Interviewer: The target is helicase IV from Campylobacterales: MGRELLCNENFINEIVKASEKSSKKEQKEDFREKFKAEYRTNDGHYVRSRAELVIANWLFTEGIAYAYEKKVPIKEDVYCDFYIPKGKIYIEFWGYVDDEAYIKRKEQKIELYKKYGLNLIEIDNDKIGNLDDYLPKELLKFGVSLNL

The starting antibody Fv is: VH: DVQLQESGPSLVKPSQTLSLTCSVTGDSSTIDELSWIRKFPGNRLEYMGYVAYGGSAIYNPSLKSRISITRDTSKNQYYLDLNSVTTEDTATYYCANDNGPYWGQGTLVTVSA VL: DIVLTQSPATLSVTPGNSVSLSCRASQSVSLNLHWYQQKSHESPRLLIKAADELESGIPSRFSGSGSGTDFTLSINSVETEDFGMYFCQQAAGYIVTFGGGTKLEIK

Structure prediction before any mutation:
């Protein structure tokens, strides 16, 4: 019995619906408005970049249910890249390296996660190629173990 | 429609840096991530890595710290630098949009003294 | 890395006959397996994406099947323009990988 391709059929449908809802809630001329979600994940939905594909497929292979591009439940109108219901963990991939406006928005977003006491895992270029070493430790900090 | 074209030297000496440019023309707004692939003599294909529009890059571990893939979005150009080349780096180099289907026509680079 | 093993290495066929090309992955790639054709002095041409989705402009004699680790490209009634190299590609992992290729040649 390999890793479950379908942790929950209803949950997979919820992931697809959340992704579609997030796409319809486009709010500015940023990465989400410029680029289509055309990278197909192993669990059958679409993300906007290979980095996001790598993260999504890692979570799926490890049997971790997640939502893509979920609205963060705070006063401000912001979206996370991934949300893990188990542990209530938000994941942000920081892909832009030389855009001052992006860096400022990143810093503002991090402050919002701190302000509301939300569980945040940050992934950048240094981490994206080494998720097997990085993500298990970060998930455990928030009570998610890969060997439950 | 999008067109990709590789350019750069066709001959590089061992220990030097191989530098190639990929120029994107046409509806370039549809290229969000660009990858470099090379084909060795004997028809073996190797994915070298990619760079996203925002500048993040993923590199094949087999190339370790020898590779750099960058871009200049104002020029619609993408760059490949491969340091410390040897004759084993002789290949046809392609740029492609990472999720397909657009590929450049390829450029043969020979590494030879 | 996810290793893709293609077989046979060379396939000789008389035009008009049908053939099947195999690609086997070292671990599951779900449906993230793509097929490319490359003729001499040309760039690779996408034929099939996501295991079985025919790319626009590709003749319907090409079809793909499979999921997980075992994939097949089928060509019904091979035509002379079909001879060349065929590569499978997985795009599920951190690094994209290609199979070693199958050469389709005239018998």
């Amino acid at each position: 019995m390999g890793r479950e391709l379908l942790c929950n059929e209803n949950f997979i449908n919820e992931i697809v619906k959340a992704s579609e809802k997030s796409s319809k809630k486009e709010q500015k001329e940023d990465f989400r408005e410029k680029f289509k979600a055309e990278y197909r994940t192993n669990d059958g939905h679409y993300v906007r970049s290979r980095a996001e594909l790598v993260i999504a497929n890692w979570l799926f292979t490890e049997g971790i249910a997640y939502a893509y591009e979920k609205k963060v439940p705070i006063k401000e109108d912001v979206y996370c890249d991934f949300y893990i219901p188990k542990g209530k963990i938000y994941i942000e991939f920081w892909g832009y390296v030389d855009d001052e406006a992006y860096i400022k928005r990143k810093e503002q977003k991090i402050e919002l996660y701190k302000k509301y006491g939300l569980n945040l895992i940050e992934i950048d270029n240094d981490k994206i190629g080494n998720l097997d070493d990085y993500l298990p430790k970060e998930l455990l900090k928030f009570g998610v173990s890969l060997n439950l | 429609d999008v067109q990709l074209q590789e350019s750069g030297p066709s001959l590089v000496k061992p220990s030097q840096t191989l530098s190639l440019t990929c120029s994107v023309t046409g509806d370039s707004s549809t290229i969000d991530e660009l990858s470099w692939i090379r084909k060795f003599p004997g028809n073996r294909l190797e994915y070298m890595g990619y760079v996203a529009y925002g500048g993040s890059a993923i590199y094949n571990p087999s190339l370790k710290s020898r590779i750099s893939i960058t871009r200049d979005t104002s020029k619609n150009q993408y760059y490949l630098d491969l340091n410390s080349v040897t004759t084993e780096d002789t290949a046809t180099y392609y740029c492609a949009n990472d999720n397909g289907p657009y590929w450049g026509q390829g450029t043969l680079v020979t590494v030879s003294a | 890395d996810i290793v893709l093993t293609q077989s046979p290495a060379t396939l000789s066929v008389t035009p008009g006959n049908s053939v099947s090309l195999s690609c086997r992955a070292s671990q599951s790639v779900s449906l993230n397996l793509h097929w490319y054709q490359q003729k001499s002095h040309e760039s690779p041409r996408l034929l099939i994406k996501a295991a079985d989705e025919l790319e626009s402009g590709i003749p319907s004699r090409f079809s793909g099947s499979g999921s997980g680790t075992d994939f097949t490209l089928s060509i019904n009634s091979v035509e002379t323009e079909d001879f060349g190299m065929y590569f499978c590609q997985q795009a599920a992992g951190y690094i994209v990988t290609f199979g070693g290729g199958t050469k389709l040649e005239i018998k």

Designer: Every structure and binding change here is a computational prediction, not a measurement.

Interviewer: Numbering each chain sequentially, with H: and L: for the antibody's heavy and light chains and no prefix for the target, the first trial combines H:D98N, H:N99D and L:L31I. Does that favour binding or disfavour it?

Designer: It is predicted to disfavour it. Beforehand, H:D98 forms a salt bridge with R50 and a hydrogen bond with Y39, while H:N99 bonds to the E38 backbone and L:L31 grazes R40. The variant cannot be placed reliably. Removing an acid beside R50 and adding one near the acidic E38 could both hurt, but neither is tested alone. The starting design stays.

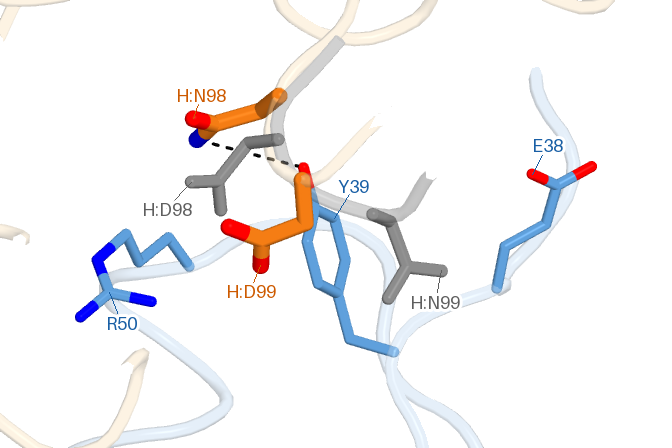
H:D98N and H:N99D beside E38, Y39 and R50, with old side chains gray, new ones orange and target residues blue. Dashes in these pictures mark polar contacts in a single prediction; the discussion ignores those that don't recur across predictions.

Interviewer: Is H:Y53F an improvement over the starting design?

Designer: No, it is predicted to be on par, and is not kept. Losing the hydroxyl removes a hydrogen bond and packing with K34, but the ring still rests against F35 and Y96. That suggests the hydroxyl is dispensable.

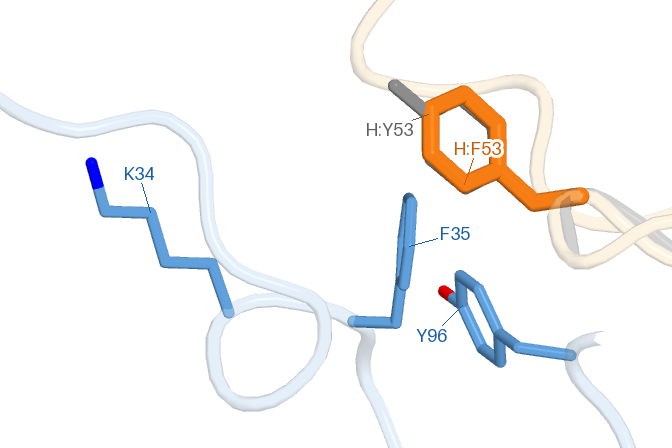
H:Y53F with target residues K34, F35 and Y96.

Interviewer: Any binding benefit from L:G93F?

Designer: Yes, a predicted benefit. In the third light-chain loop, glycine only brushes R50 and V54, whereas phenylalanine lies against N57 on a target helix. The ring probably covers surface that glycine cannot reach. This becomes the best design so far.

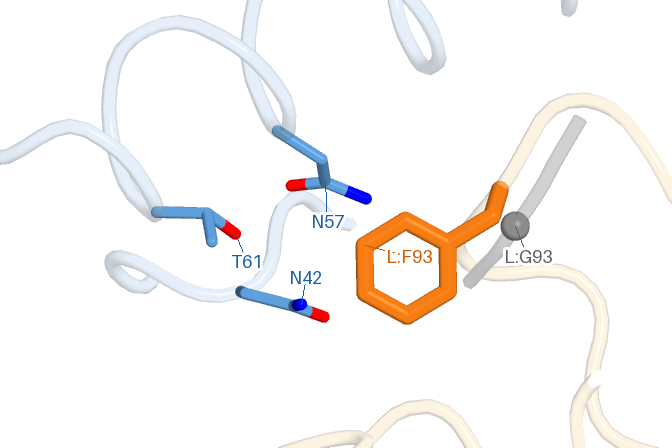
L:G93F with target residues N42, N57 and T61.

Interviewer: What does adding H:Y50N, H:Y53F and L:A91D do to the strength of the complex?

Designer: It strengthens the modelled complex, and all three carry forward. L:D91 keeps a backbone hydrogen bond to R50 and adds a salt bridge with it. H:N50 gives up tyrosine's packing against R50 and its bond to the A51 backbone. H:F53 contacts K34, F35 and Y96, where the preceding design's tyrosine meets only F35. The H:A57 backbone also gains a bond to N125. No single substitution can take the credit.

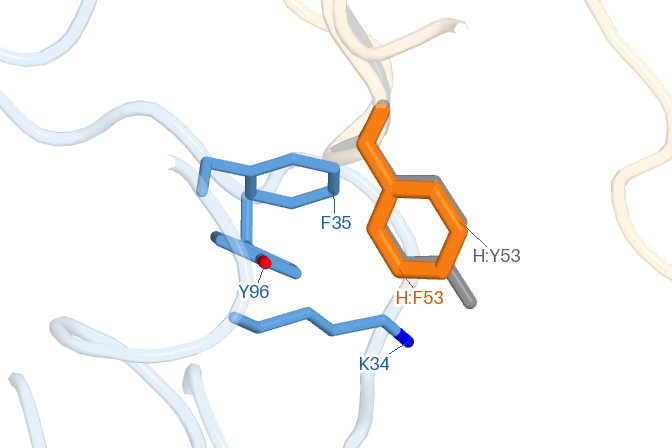
H:Y53F with target residues K34, F35 and Y96.

Interviewer: Should I expect H:N99Q to leave binding intact, or change it?

Designer: Expect it to stay intact. Both amides bond to the E38 backbone and lean on Y39, so the extra length seems to add nothing. Elsewhere, H:D32 comes close to the like-charged E38. Asparagine stays.

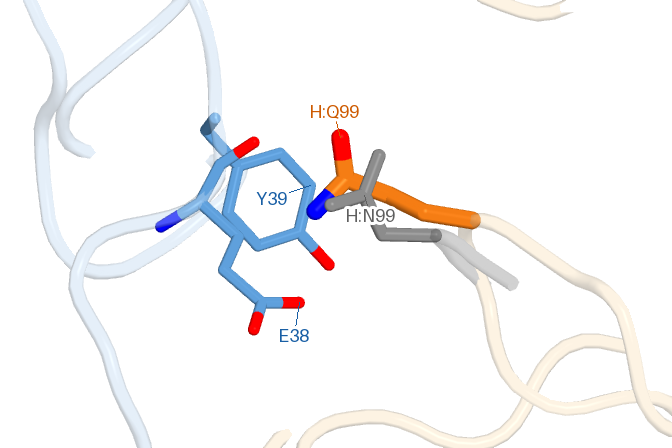
H:N99Q with target residues E38 and Y39.

Interviewer: Does the H:N50Y variant bind less well than the best design so far?

Designer: Yes, far less well in the prediction, so it is dropped. Asparagine hardly reaches R50, and with tyrosine no dependable binding arrangement emerges. The starting design accommodates this same tyrosine, so context apparently matters. Perhaps the intervening substitutions leave less room around R50.

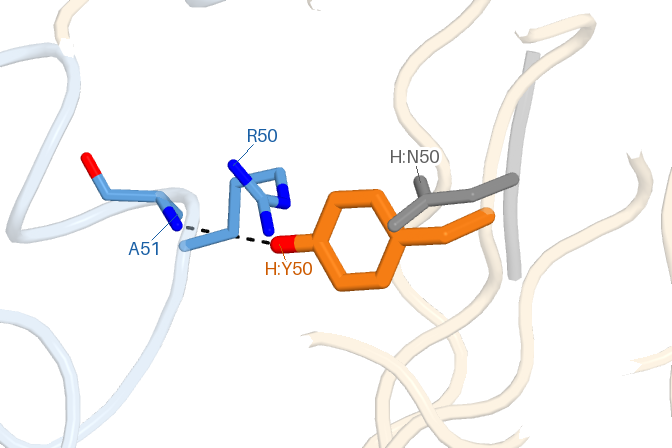
H:N50Y with target residues R50 and A51.

Interviewer: Do L:A50Q and L:I95L together favour binding or disfavour it?

Designer: They favour predicted binding, and both are kept. L:Q50 reaches R40, where alanine has no lasting contact. Neither residue at L:95 engages the target steadily, and H:E33 loses its bond to Y39. The R40 contact is a plausible source of the gain, though an indirect effect of leucine remains possible.

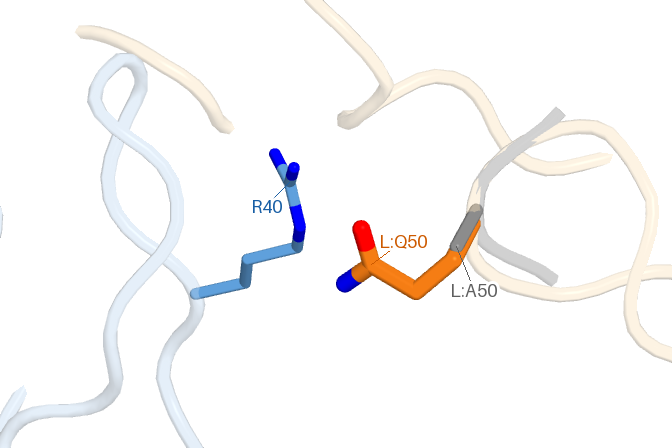
L:A50Q with target residue R40.

Interviewer: On this new background, is H:N99Q an improvement?

Designer: No, it is again computed to be on par. Glutamine reproduces the bond to the E38 backbone and the contact with Y39, and H:N99 is retained.

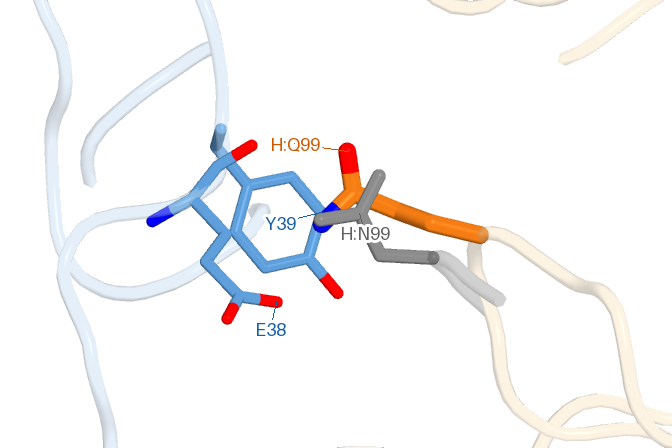
H:N99Q with target residues E38 and Y39.

Interviewer: Any binding benefit from L:D91G?

Designer: Yes, a predicted benefit, making this the best design so far. By now the aspartate shows only its backbone bond to R50, without the salt bridge, and glycine keeps that bond. H:E33 regains its bond to Y39, while L:L31 loses its packing with R40 and L:N32 its bond to N42. One inference is that an acid without a steady partner costs more to strip of water than it returns.

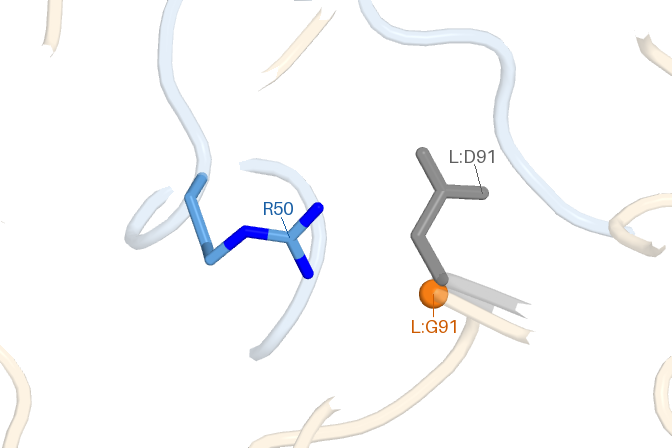
L:D91G with target residue R50.

Interviewer: What do H:N50W and L:V29L do to the strength of the complex?

Designer: They greatly weaken it in the model, and are discarded. Tryptophan presses against R50 and A51, while H:I58 trades R50 for I128 and L:F93 picks up N57 again. Either residue at L:29 merely skims N42. The added contacts don't explain the loss. Alongside H:N50Y, it suggests that large rings fit poorly at H:50 in these later designs, although L:V29L may contribute.

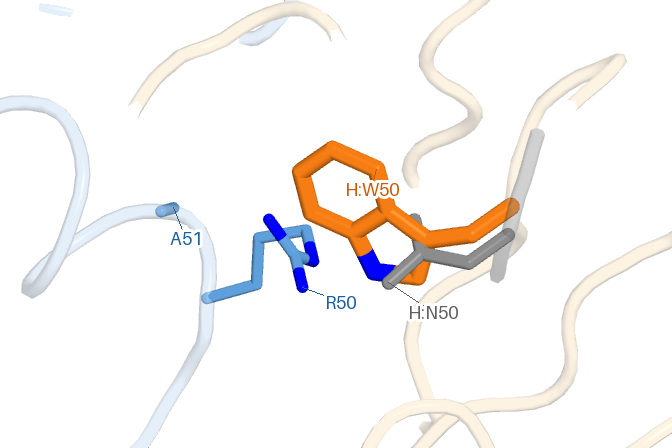
H:N50W with target residues R50 and A51.

Interviewer: Should I expect H:G55S, H:D98L and L:G91Q to leave binding intact, or change it?

Designer: Expect a change for the worse, so none is kept. H:S55 gains a hydrogen bond to the target's D98, and L:Q91 adds packing against R50. But leucine at H:98 loses the R50 salt bridge and the Y39 bond, and H:E33 lets go of Y39 and S49. Those losses probably outweigh the gains, which include a bond from H:D32 to Y39, though the three effects cannot be separated.

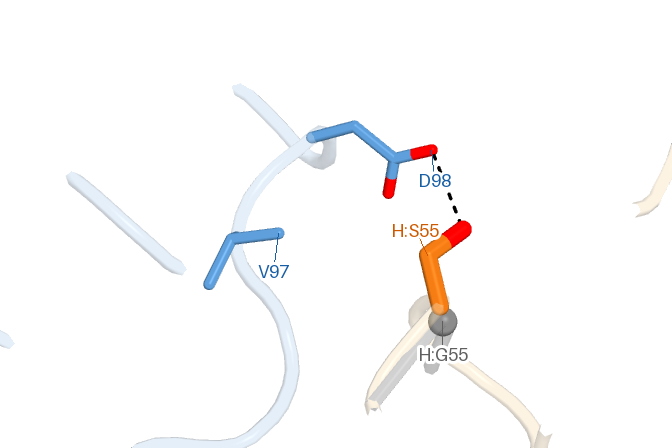
H:G55S with target residues V97 and D98.

Interviewer: Does the L:G91A variant bind less well than the best design so far?

Designer: No, about as well, by prediction. The backbone bond to R50 persists. L:N32 gains a bond to N42 and L:F93 meets N57, while H:E33 loses its bond to Y39. A methyl group seems tolerable here, but glycine stays.

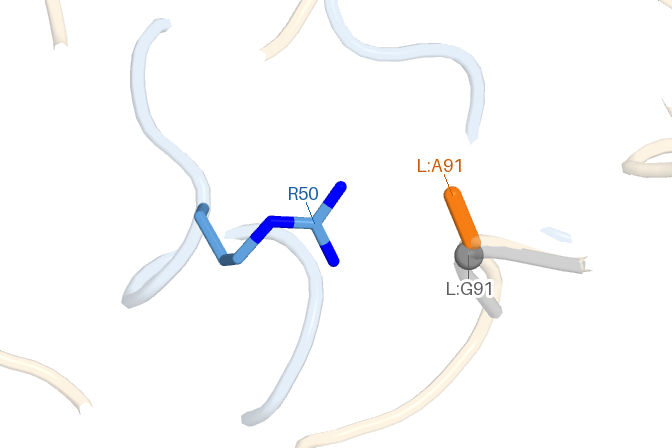
L:G91A with target residue R50.

Interviewer: Does L:N32E favour binding or disfavour it?

Designer: It strongly disfavours predicted binding, and is dropped. Asparagine lightly touches R40, N42 and L53, and glutamate just brushes the first two. Such faint contacts don't account for so large a loss. Glutamate forms no salt bridge with R40, so it may bring an unpaired charge into the interface.

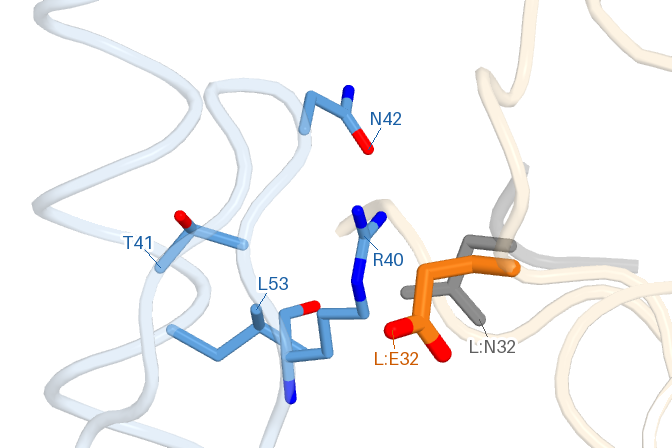
L:N32E with target residues R40, T41, N42 and L53.

Interviewer: Is H:I31V with L:S30R an improvement?

Designer: No, the pair is modelled as on par, and is not adopted. Neither residue at H:31 holds a target contact. L:R30 preserves serine's packing and hydrogen bond with N42 and also reaches F60. L:F93 gains contact with N57, but H:S56 loses its backbone-to-backbone bond with G95, so the changes may cancel.

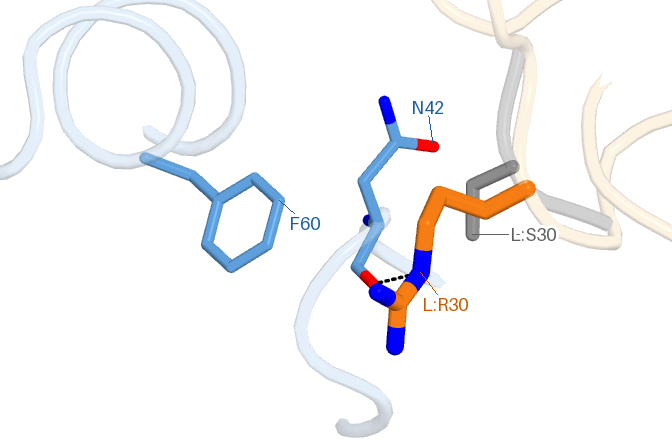
L:S30R with target residues N42 and F60.

Interviewer: Any binding benefit from L:Y94K?

Designer: No predicted benefit, and no harm. Tyrosine lies against V54, I128 and G129. Lysine keeps V54 and G129, presumably through its hydrocarbon stem, and bonds to the G129 backbone. H:I58 picks up A51 and I128, while H:S56 again loses its backbone bond with G95. Tyrosine stays.

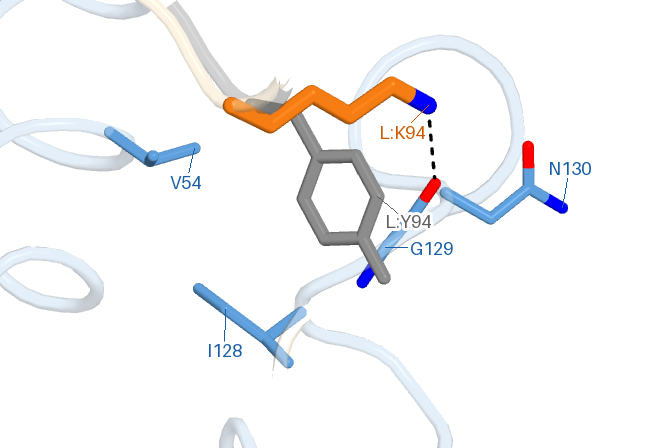
L:Y94K with target residues V54, I128, G129 and N130.

Interviewer: Which design is best overall?

Designer: The one carrying H:Y50N, H:Y53F, L:A50Q, L:A91G, L:G93F and L:I95L, which is predicted to bind far better than the start: VH: DVQLQESGPSLVKPSQTLSLTCSVTGDSSTIDELSWIRKFPGNRLEYMGNVAFGGSAIYNPSLKSRISITRDTSKNQYYLDLNSVTTEDTATYYCANDNGPYWGQGTLVTVSA VL: DIVLTQSPATLSVTPGNSVSLSCRASQSVSLNLHWYQQKSHESPRLLIKQADELESGIPSRFSGSGSGTDFTLSINSVETEDFGMYFCQQGAFYLVTFGGGTKLEIK

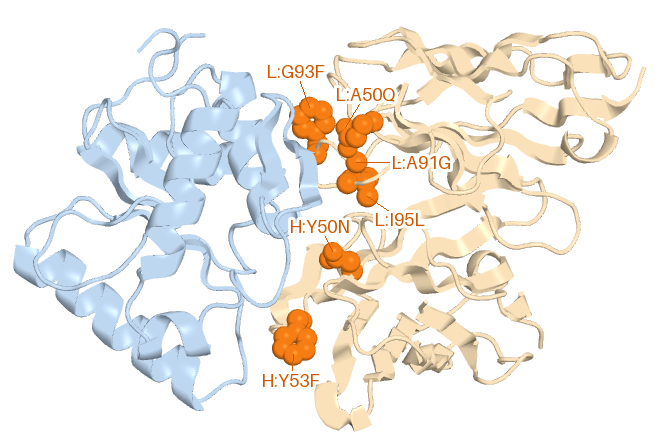
The final complex, with the target pale blue, the binder pale orange and side chains that differ from the start as orange spheres.

Interviewer: What does this target want from a binder?

Designer: The predictions favour acids around Y39 and R50: H:D98 supplies a salt bridge, and both it and H:E33 supply hydrogen bonds. They favour an aromatic ring at H:53 against F35 and Y96, with no need for a hydroxyl. Nearby, the backbones of H:G54, H:S56 and H:A57 bond to V97, G95 and N125, and H:R71 pairs with the target's D98, though none of these is varied.

In the light chain, they favour glycine or alanine at L:91, whose backbone holds R50, and phenylalanine at L:93, although its N57 contact comes and goes. Glutamine at L:50 reaches R40 and helps, at least together with L:I95L. There is latitude elsewhere: either amide at H:99, tyrosine or lysine at L:94, and apparently serine or arginine at L:30.

They argue against large aromatics at H:50 in the improved designs, glutamate at L:32, and probably any loss of the H:D98 acid, which is only replaced alongside other substitutions.